Client: The target is a Rap1a immunity protein domain-containing protein from Pseudoalteromonas.

Target sequence: MRVRVIFTLAWLSFHSEAYQPSRLMHFVDDCRSEQHSALRQGCQGYLFGFLDALKLNPPHGVDSQCLQAWNPDTLLAALGKAITQQPELGKQFYYEGINAFIDTQCGARPSS

Starting minibinder sequence: MEVEELYAAASEEDREELRRLYPRLQRVARERMREQWAEGGMPDVPPEIFEEAVKKHVRAMVLAHLQRWQ

Structure prediction before any mutation:
């Protein structure tokens, strides 16, 4: 992801650290930023890793077929909509909010 | 929170599970990084730069596991 715009070593040096903690609403804004391509790419690279982990080793109670429907772009779009509908989701730390969203979308549902 | 701190706080069972998964995490990360760099027109990148990208991807995958296991 970041590698698409990296044709120099300097880009990796600018943003080689793990993405810093932020609220989910700010995380989504950063990931979709038109003005900061390096930040957007780093954030989407994190989401690729996050989704790859869930797909490789699905958490208990999470539907693996449902997980296959997600990529960074579709997940970000869905998170944006979810935050609009539930602003409290946007106030959580980004990883807590993303996991809560995945559990809502692909997690164990009330069953009888 | 840093992956190192979460790993240290994890149970021995979770650490052992991660050690067992680690080779697969690396393979997936390497495949992903090669795909992305091929799409970006840089299929041949210095090995040290490639390995750093793989480590970052593996770090995200490990973090995802630890955050869910807490």

Consultant: The structures and binding effects here, however plausible, are computed rather than measured.

Client: What does Arg24→Phe/Ala60→Leu do to the binder?

Consultant: It is predicted to weaken binding. In the parent, meaning the best design so far, Arg24 on helix 2 rests against target Leu56, and Ala60 on helix 3 against target Tyr46 and Gly49. The variant cannot be placed reliably, so its contacts are unknown and neither replacement can be singled out.

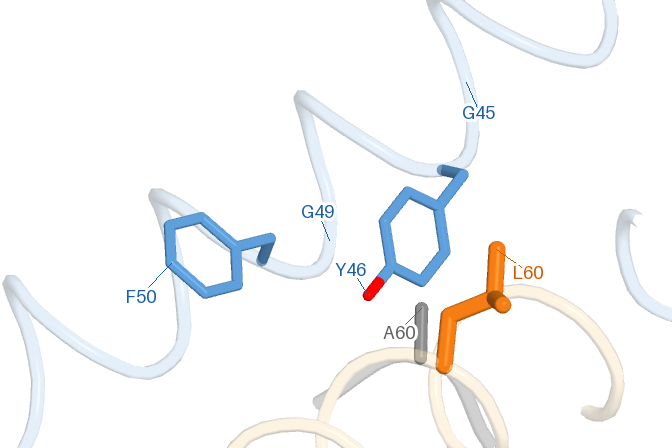
Ala60→Leu is overlaid on the parent's pose, with the old side chain gray, the new one orange, and target residues including Tyr46 and Gly49 blue. Here and below, any dashes link polar atoms that lie close in one sampled model; the discussion ignores those that don't recur across predictions.

Client: What about Arg68→Met?

Consultant: Predicted binding is weaker. Arg68, near the end of helix 3, touches target Pro59, hydrogen-bonds to target Asn99 and forms a salt bridge with target Asp103. Methionine lacks the charge and hydrogen-bond donors, a likely cost, although its position is uncertain.

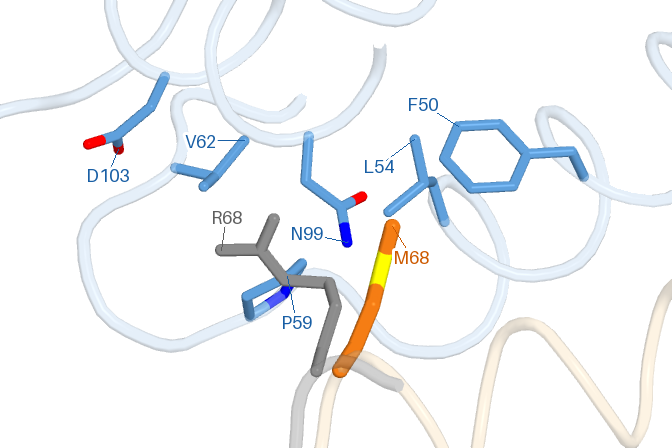
Arg68→Met is shown with target Pro59, Asn99 and Asp103.

Client: And His57→Met/Leu63→Phe?

Consultant: That pair comes out behind in the prediction. On helix 3, His57 lies against target Phe48 and Gly49 and hydrogen-bonds to target Asp52, while Leu63 grazes target Tyr46. Methionine would forfeit the hydrogen bond, but no dependable structure emerges, and either replacement could be responsible.

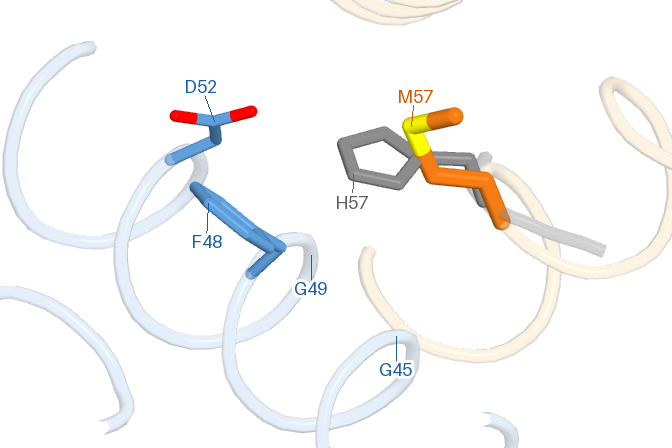
His57→Met is overlaid on the parent's pose beside target Phe48, Gly49 and Asp52.

Client: How does Ile49→Leu/Gln67→Lys fare?

Consultant: It is expected to hurt. Ile49, early in helix 3, has no lasting contact with the target, whereas Gln67 leans on target Tyr95. That makes the lysine the likelier cause, but the replacements come together and the variant's placement is unresolved.

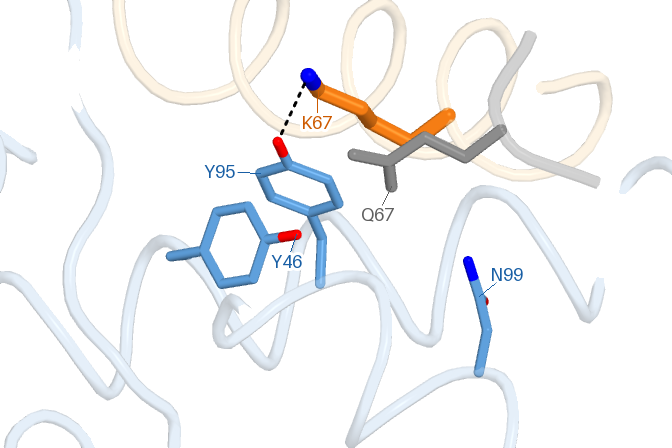
Gln67→Lys appears with target Tyr46, Tyr95 and Asn99.

Client: What happens with Met61→Asn?

Consultant: It is predicted to weaken binding. Met61 reaches from helix 3 across target Gly49, Asp52 and Ala53. Shorter, polar asparagine probably covers that stretch of helix poorly, though there is no trustworthy pose to confirm it.

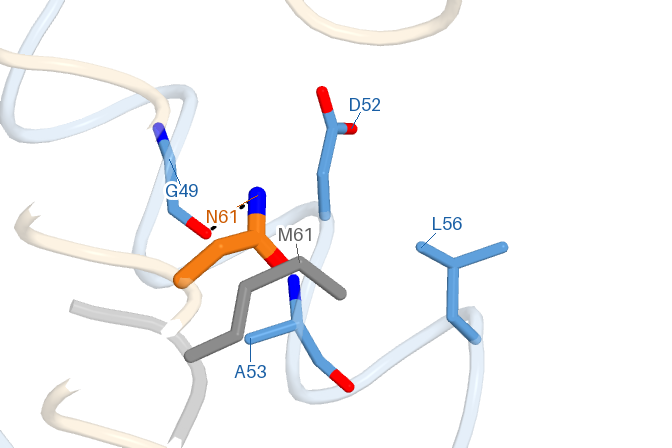
Met61→Asn is drawn with target Gly49, Asp52 and Ala53.

Client: And Met42→Trp/Ala60→Phe?

Consultant: Predicted binding is much stronger, and this variant becomes the parent. The binder shifts, and Phe60 lies on target Gly45 and Tyr46, where alanine met Tyr46 and Gly49. Glycine leaves a helix's backbone exposed, so a flat ring plausibly fits well there. In the binder's loop, Met42 brushes target Phe7, while Trp42 finds no stable partner. The contacts point to Phe60, although the pair does not isolate it.

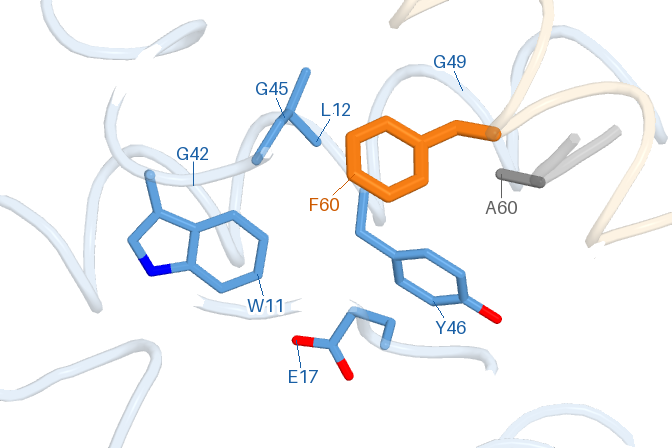
Ala60→Phe is shown with target Gly42, Gly45, Tyr46 and Gly49.

Client: What about Trp37→Tyr/Trp42→Met?

Consultant: It comes out ahead in the prediction and is carried forward. Restoring Met42 suggests that the earlier gain does not need tryptophan there. Neither that loop position nor position 37 on helix 2 holds onto the target, before or after. The binder moves and its Gln36 meets target Phe48, but the contacts offer no direct explanation.

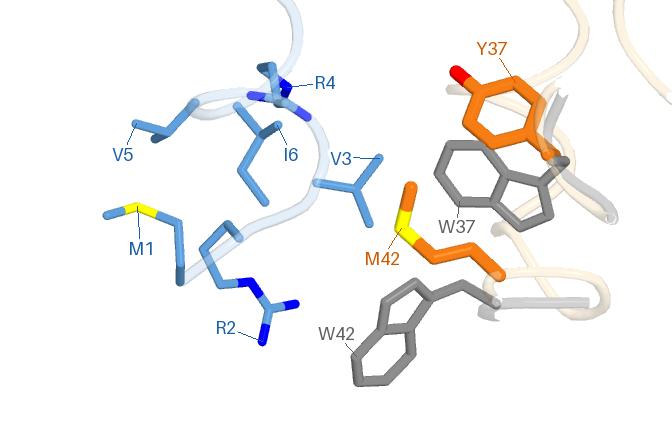
Trp37→Tyr/Trp42→Met appears with target residues Met1 through Ile6.

Client: How does Lys56→Pro/Arg68→Gln compare?

Consultant: It falls far behind in the prediction. Gln68 keeps the hydrogen bond to target Asn99 and touches target Leu54, but gives up target Pro59 and the Asp103 salt bridge. Lys56 has no regular partner, and Pro56 only skims target His15; proline may also distort helix 3. The binder shifts, and its Leu25 leaves target Leu56. Both replacements could contribute.

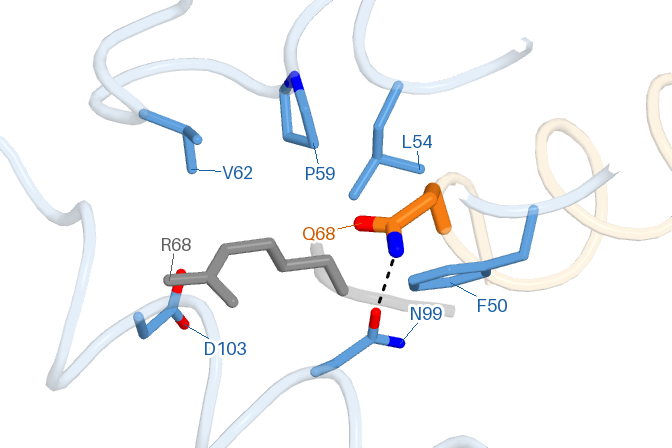
Arg68→Gln is drawn with target Leu54, Pro59, Asn99 and Asp103.

Client: And Phe60→Trp/Arg68→Glu?

Consultant: This is expected to hurt badly. Trp60 retains target Tyr46 but loses Gly45. Glu68 keeps only target Pro59, and its negative charge may be repelled by target Asp103. As the binder moves, its Leu25 loses target Leu56 and its His65 loses a hydrogen bond to target Asn57. With the charge reversal alongside it, tryptophan cannot be judged alone.

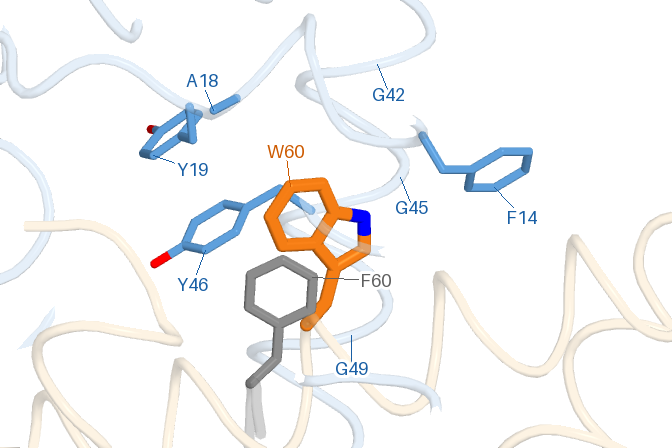
Phe60→Trp is shown with target Gly42, Gly45 and Tyr46.

Client: What does Glu48→Ile/His57→Lys do?

Consultant: Predicted binding is far weaker. The binder's Glu48, on helix 3, makes no sustained contact, while His57 touches target Phe48 and hydrogen-bonds to target Asp52. Lysine could pair with an aspartate in principle, but may fit less well than the compact ring. That is tentative, given paired replacements and no reliable pose.

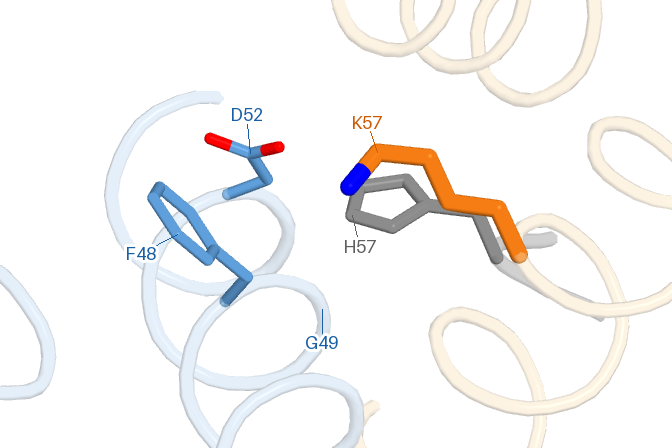
His57→Lys is overlaid on the parent's pose near target Phe48, Gly49 and Asp52.

Client: What about Arg32→Phe/Phe60→Lys?

Consultant: It is predicted to weaken binding greatly. Arg32 on helix 2 lies against target Phe48 and forms a salt bridge with target Asp52, which phenylalanine cannot make. Lys60 substitutes a charged chain for the ring covering target Gly45 and Tyr46. Either could be costly, and how this variant sits is unclear.

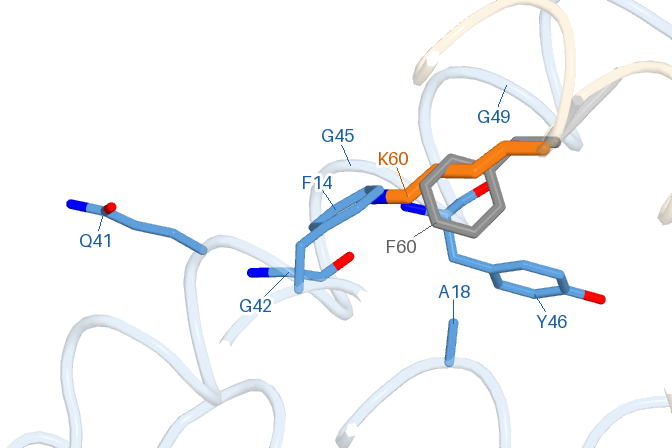
Phe60→Lys is overlaid on the parent's pose by target Gly42, Gly45 and Tyr46.

Client: And Leu21→Tyr?

Consultant: It comes out behind in the prediction. Leu21 on helix 2 just reaches target Asn57, whereas tyrosine settles against target Leu56. The binder shifts and its His65 loses the hydrogen bond to target Asn57, so the larger ring may disturb the surrounding fit.

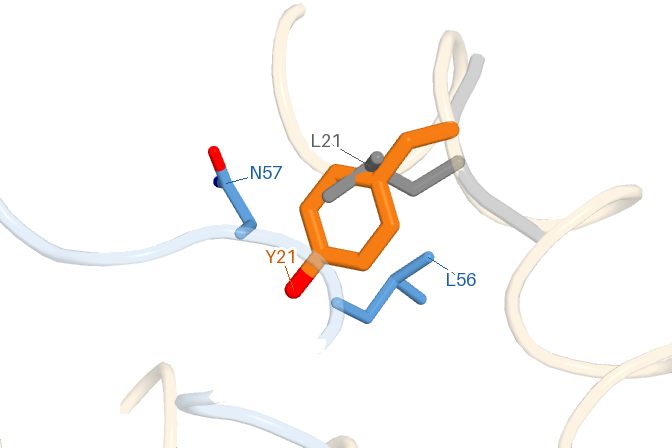
Leu21→Tyr appears with target Leu56 and Asn57.

Client: How does Arg32→Lys fare?

Consultant: Predicted binding is weaker. Lysine keeps the salt bridge to target Asp52, but in a shifted pose it rests on that aspartate instead of target Phe48. Positive charge alone seems insufficient; arginine's flat end may suit the aromatic ring better.

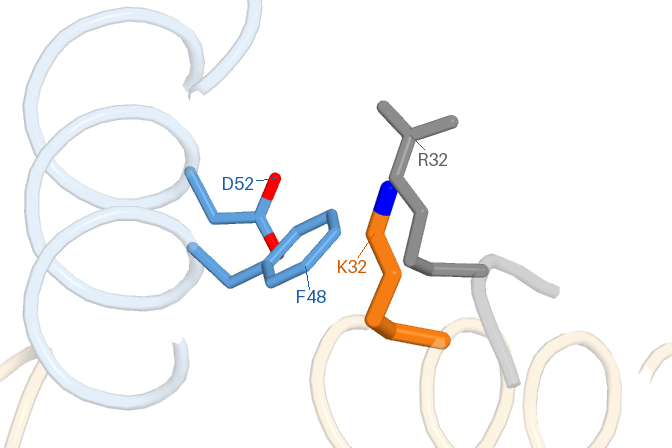
Arg32→Lys is drawn with target Phe48 and Asp52.

Client: What happens with Leu63→Met?

Consultant: That replacement is expected to hurt. In this parent Leu63 sits firmly against target Tyr46, which methionine only grazes. The binder moves, and its Gln36 loses target Phe48. Branched leucine probably supports the tyrosine better than a flexible chain does.

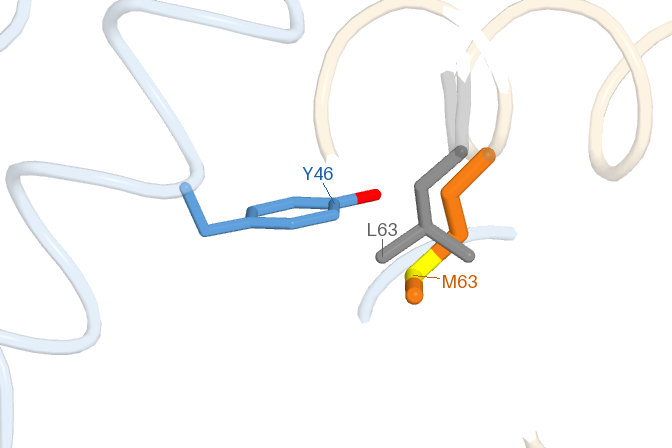
Leu63→Met is shown beside target Tyr46.

Client: And Ile49→Thr?

Consultant: Predicted binding is essentially unchanged, so the parent stays. Neither side chain engages the target consistently. The binder's Gln36 loses target Phe48 here too, suggesting that this contact matters little.

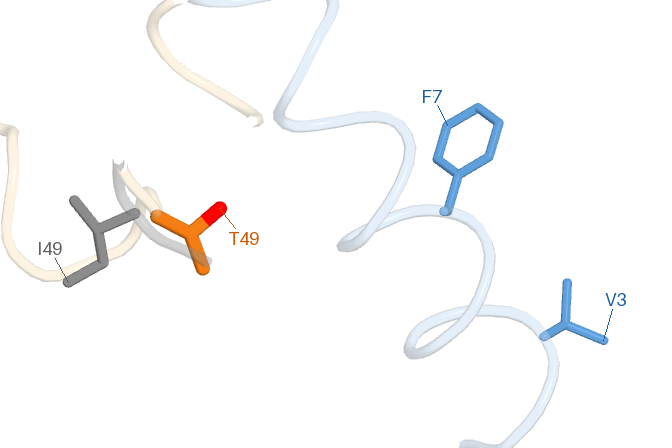
Ile49→Thr appears with target Val3 and Phe7.

Client: What about Arg32→Lys/Arg68→Met?

Consultant: The prediction puts it far behind. Lys32 again keeps the salt bridge to target Asp52 and loses Phe48. Met68 nestles against target Phe50, Leu54 and Asn99 without arginine's hydrogen bond or salt bridge, and binder Leu25 leaves target Leu56. The drop exceeds that for Lys32 alone, so nonpolar contact at position 68 apparently cannot make up for the lost polar bonds.

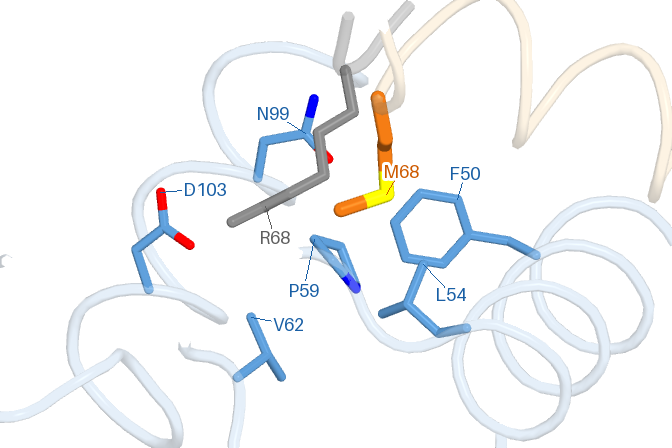
Arg68→Met is drawn with target Phe50, Leu54, Asn99 and Asp103.

Client: How does His65→Leu compare?

Consultant: It is predicted to strengthen binding greatly, and becomes the parent. His65 on helix 3 touches target Ala53 and hydrogen-bonds to target Asn57. Leucine keeps only the Ala53 contact, and binder Gln36 loses target Phe48. These losses do not explain the gain. Perhaps leucine better suits alanine's methyl group, while histidine's hydrogen bond scarcely repays the cost of shedding water.

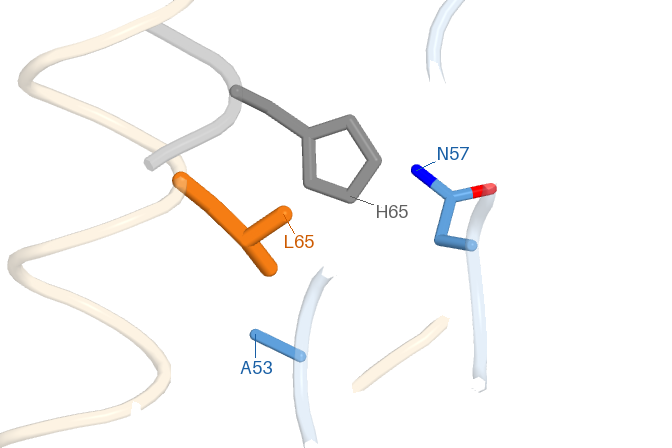
His65→Leu is shown with target Ala53 and Asn57.

Client: And Arg32→Gln?

Consultant: It comes out about level in the prediction, so Arg32 stays. Glutamine remains against target Phe48 and trades the salt bridge with target Asp52 for a hydrogen bond. The pose shifts, bringing binder Gln36 onto target Phe48 and binder Lys56 onto target Phe14. Set beside lysine, this suggests that engaging both Phe48 and Asp52 matters more than charge, though the parents differ and the added contacts may compensate.

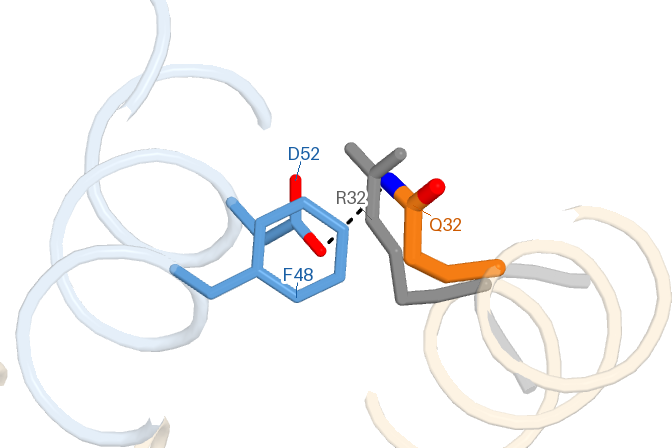
Arg32→Gln appears with target Phe48 and Asp52.

Client: Which design ranks best overall?

Consultant: The one carrying Trp37→Tyr/Ala60→Phe/His65→Leu, with a confidently modelled interface and much stronger predicted binding than the start.

Its sequence is: MEVEELYAAASEEDREELRRLYPRLQRVARERMREQYAEGGMPDVPPEIFEEAVKKHVRFMVLALLQRWQ

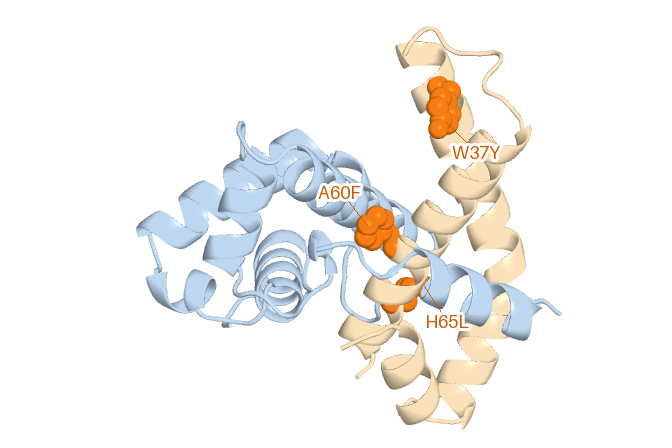
The whole complex shows the target in pale blue and the binder in pale orange, with side chains that differ from the start as orange spheres.

Client: What does this target want from a binder?

Consultant: The predictions favor nonpolar side chains along binder helix 3: Phe60 over target Gly42, Gly45 and Tyr46, Met61 across target Gly49 and Ala53, Leu63 against target Tyr46, and Leu65 on target Ala53. Single replacements support the choices at 61, 63 and 65, while Phe60 is inferred from pairs. From helix 2, Arg24, Leu25 and Val28 cover target Leu56.

Around that patch, they favor specific polar partners: Arg68 for target Asn99 and Asp103, and arginine or glutamine at 32 for target Phe48 and Asp52. On less direct evidence, they also favor His57 beside that same Phe48 and Asp52, and Gln67, which in the best design hydrogen-bonds to target Tyr46 and Tyr94.

They argue against replacing the binder's Arg68, and against lysine at 32, asparagine at 61, methionine at 63 or tyrosine at 21. Proline at 56 and lysine at 57 or 60 also look risky, though each appears only alongside another replacement.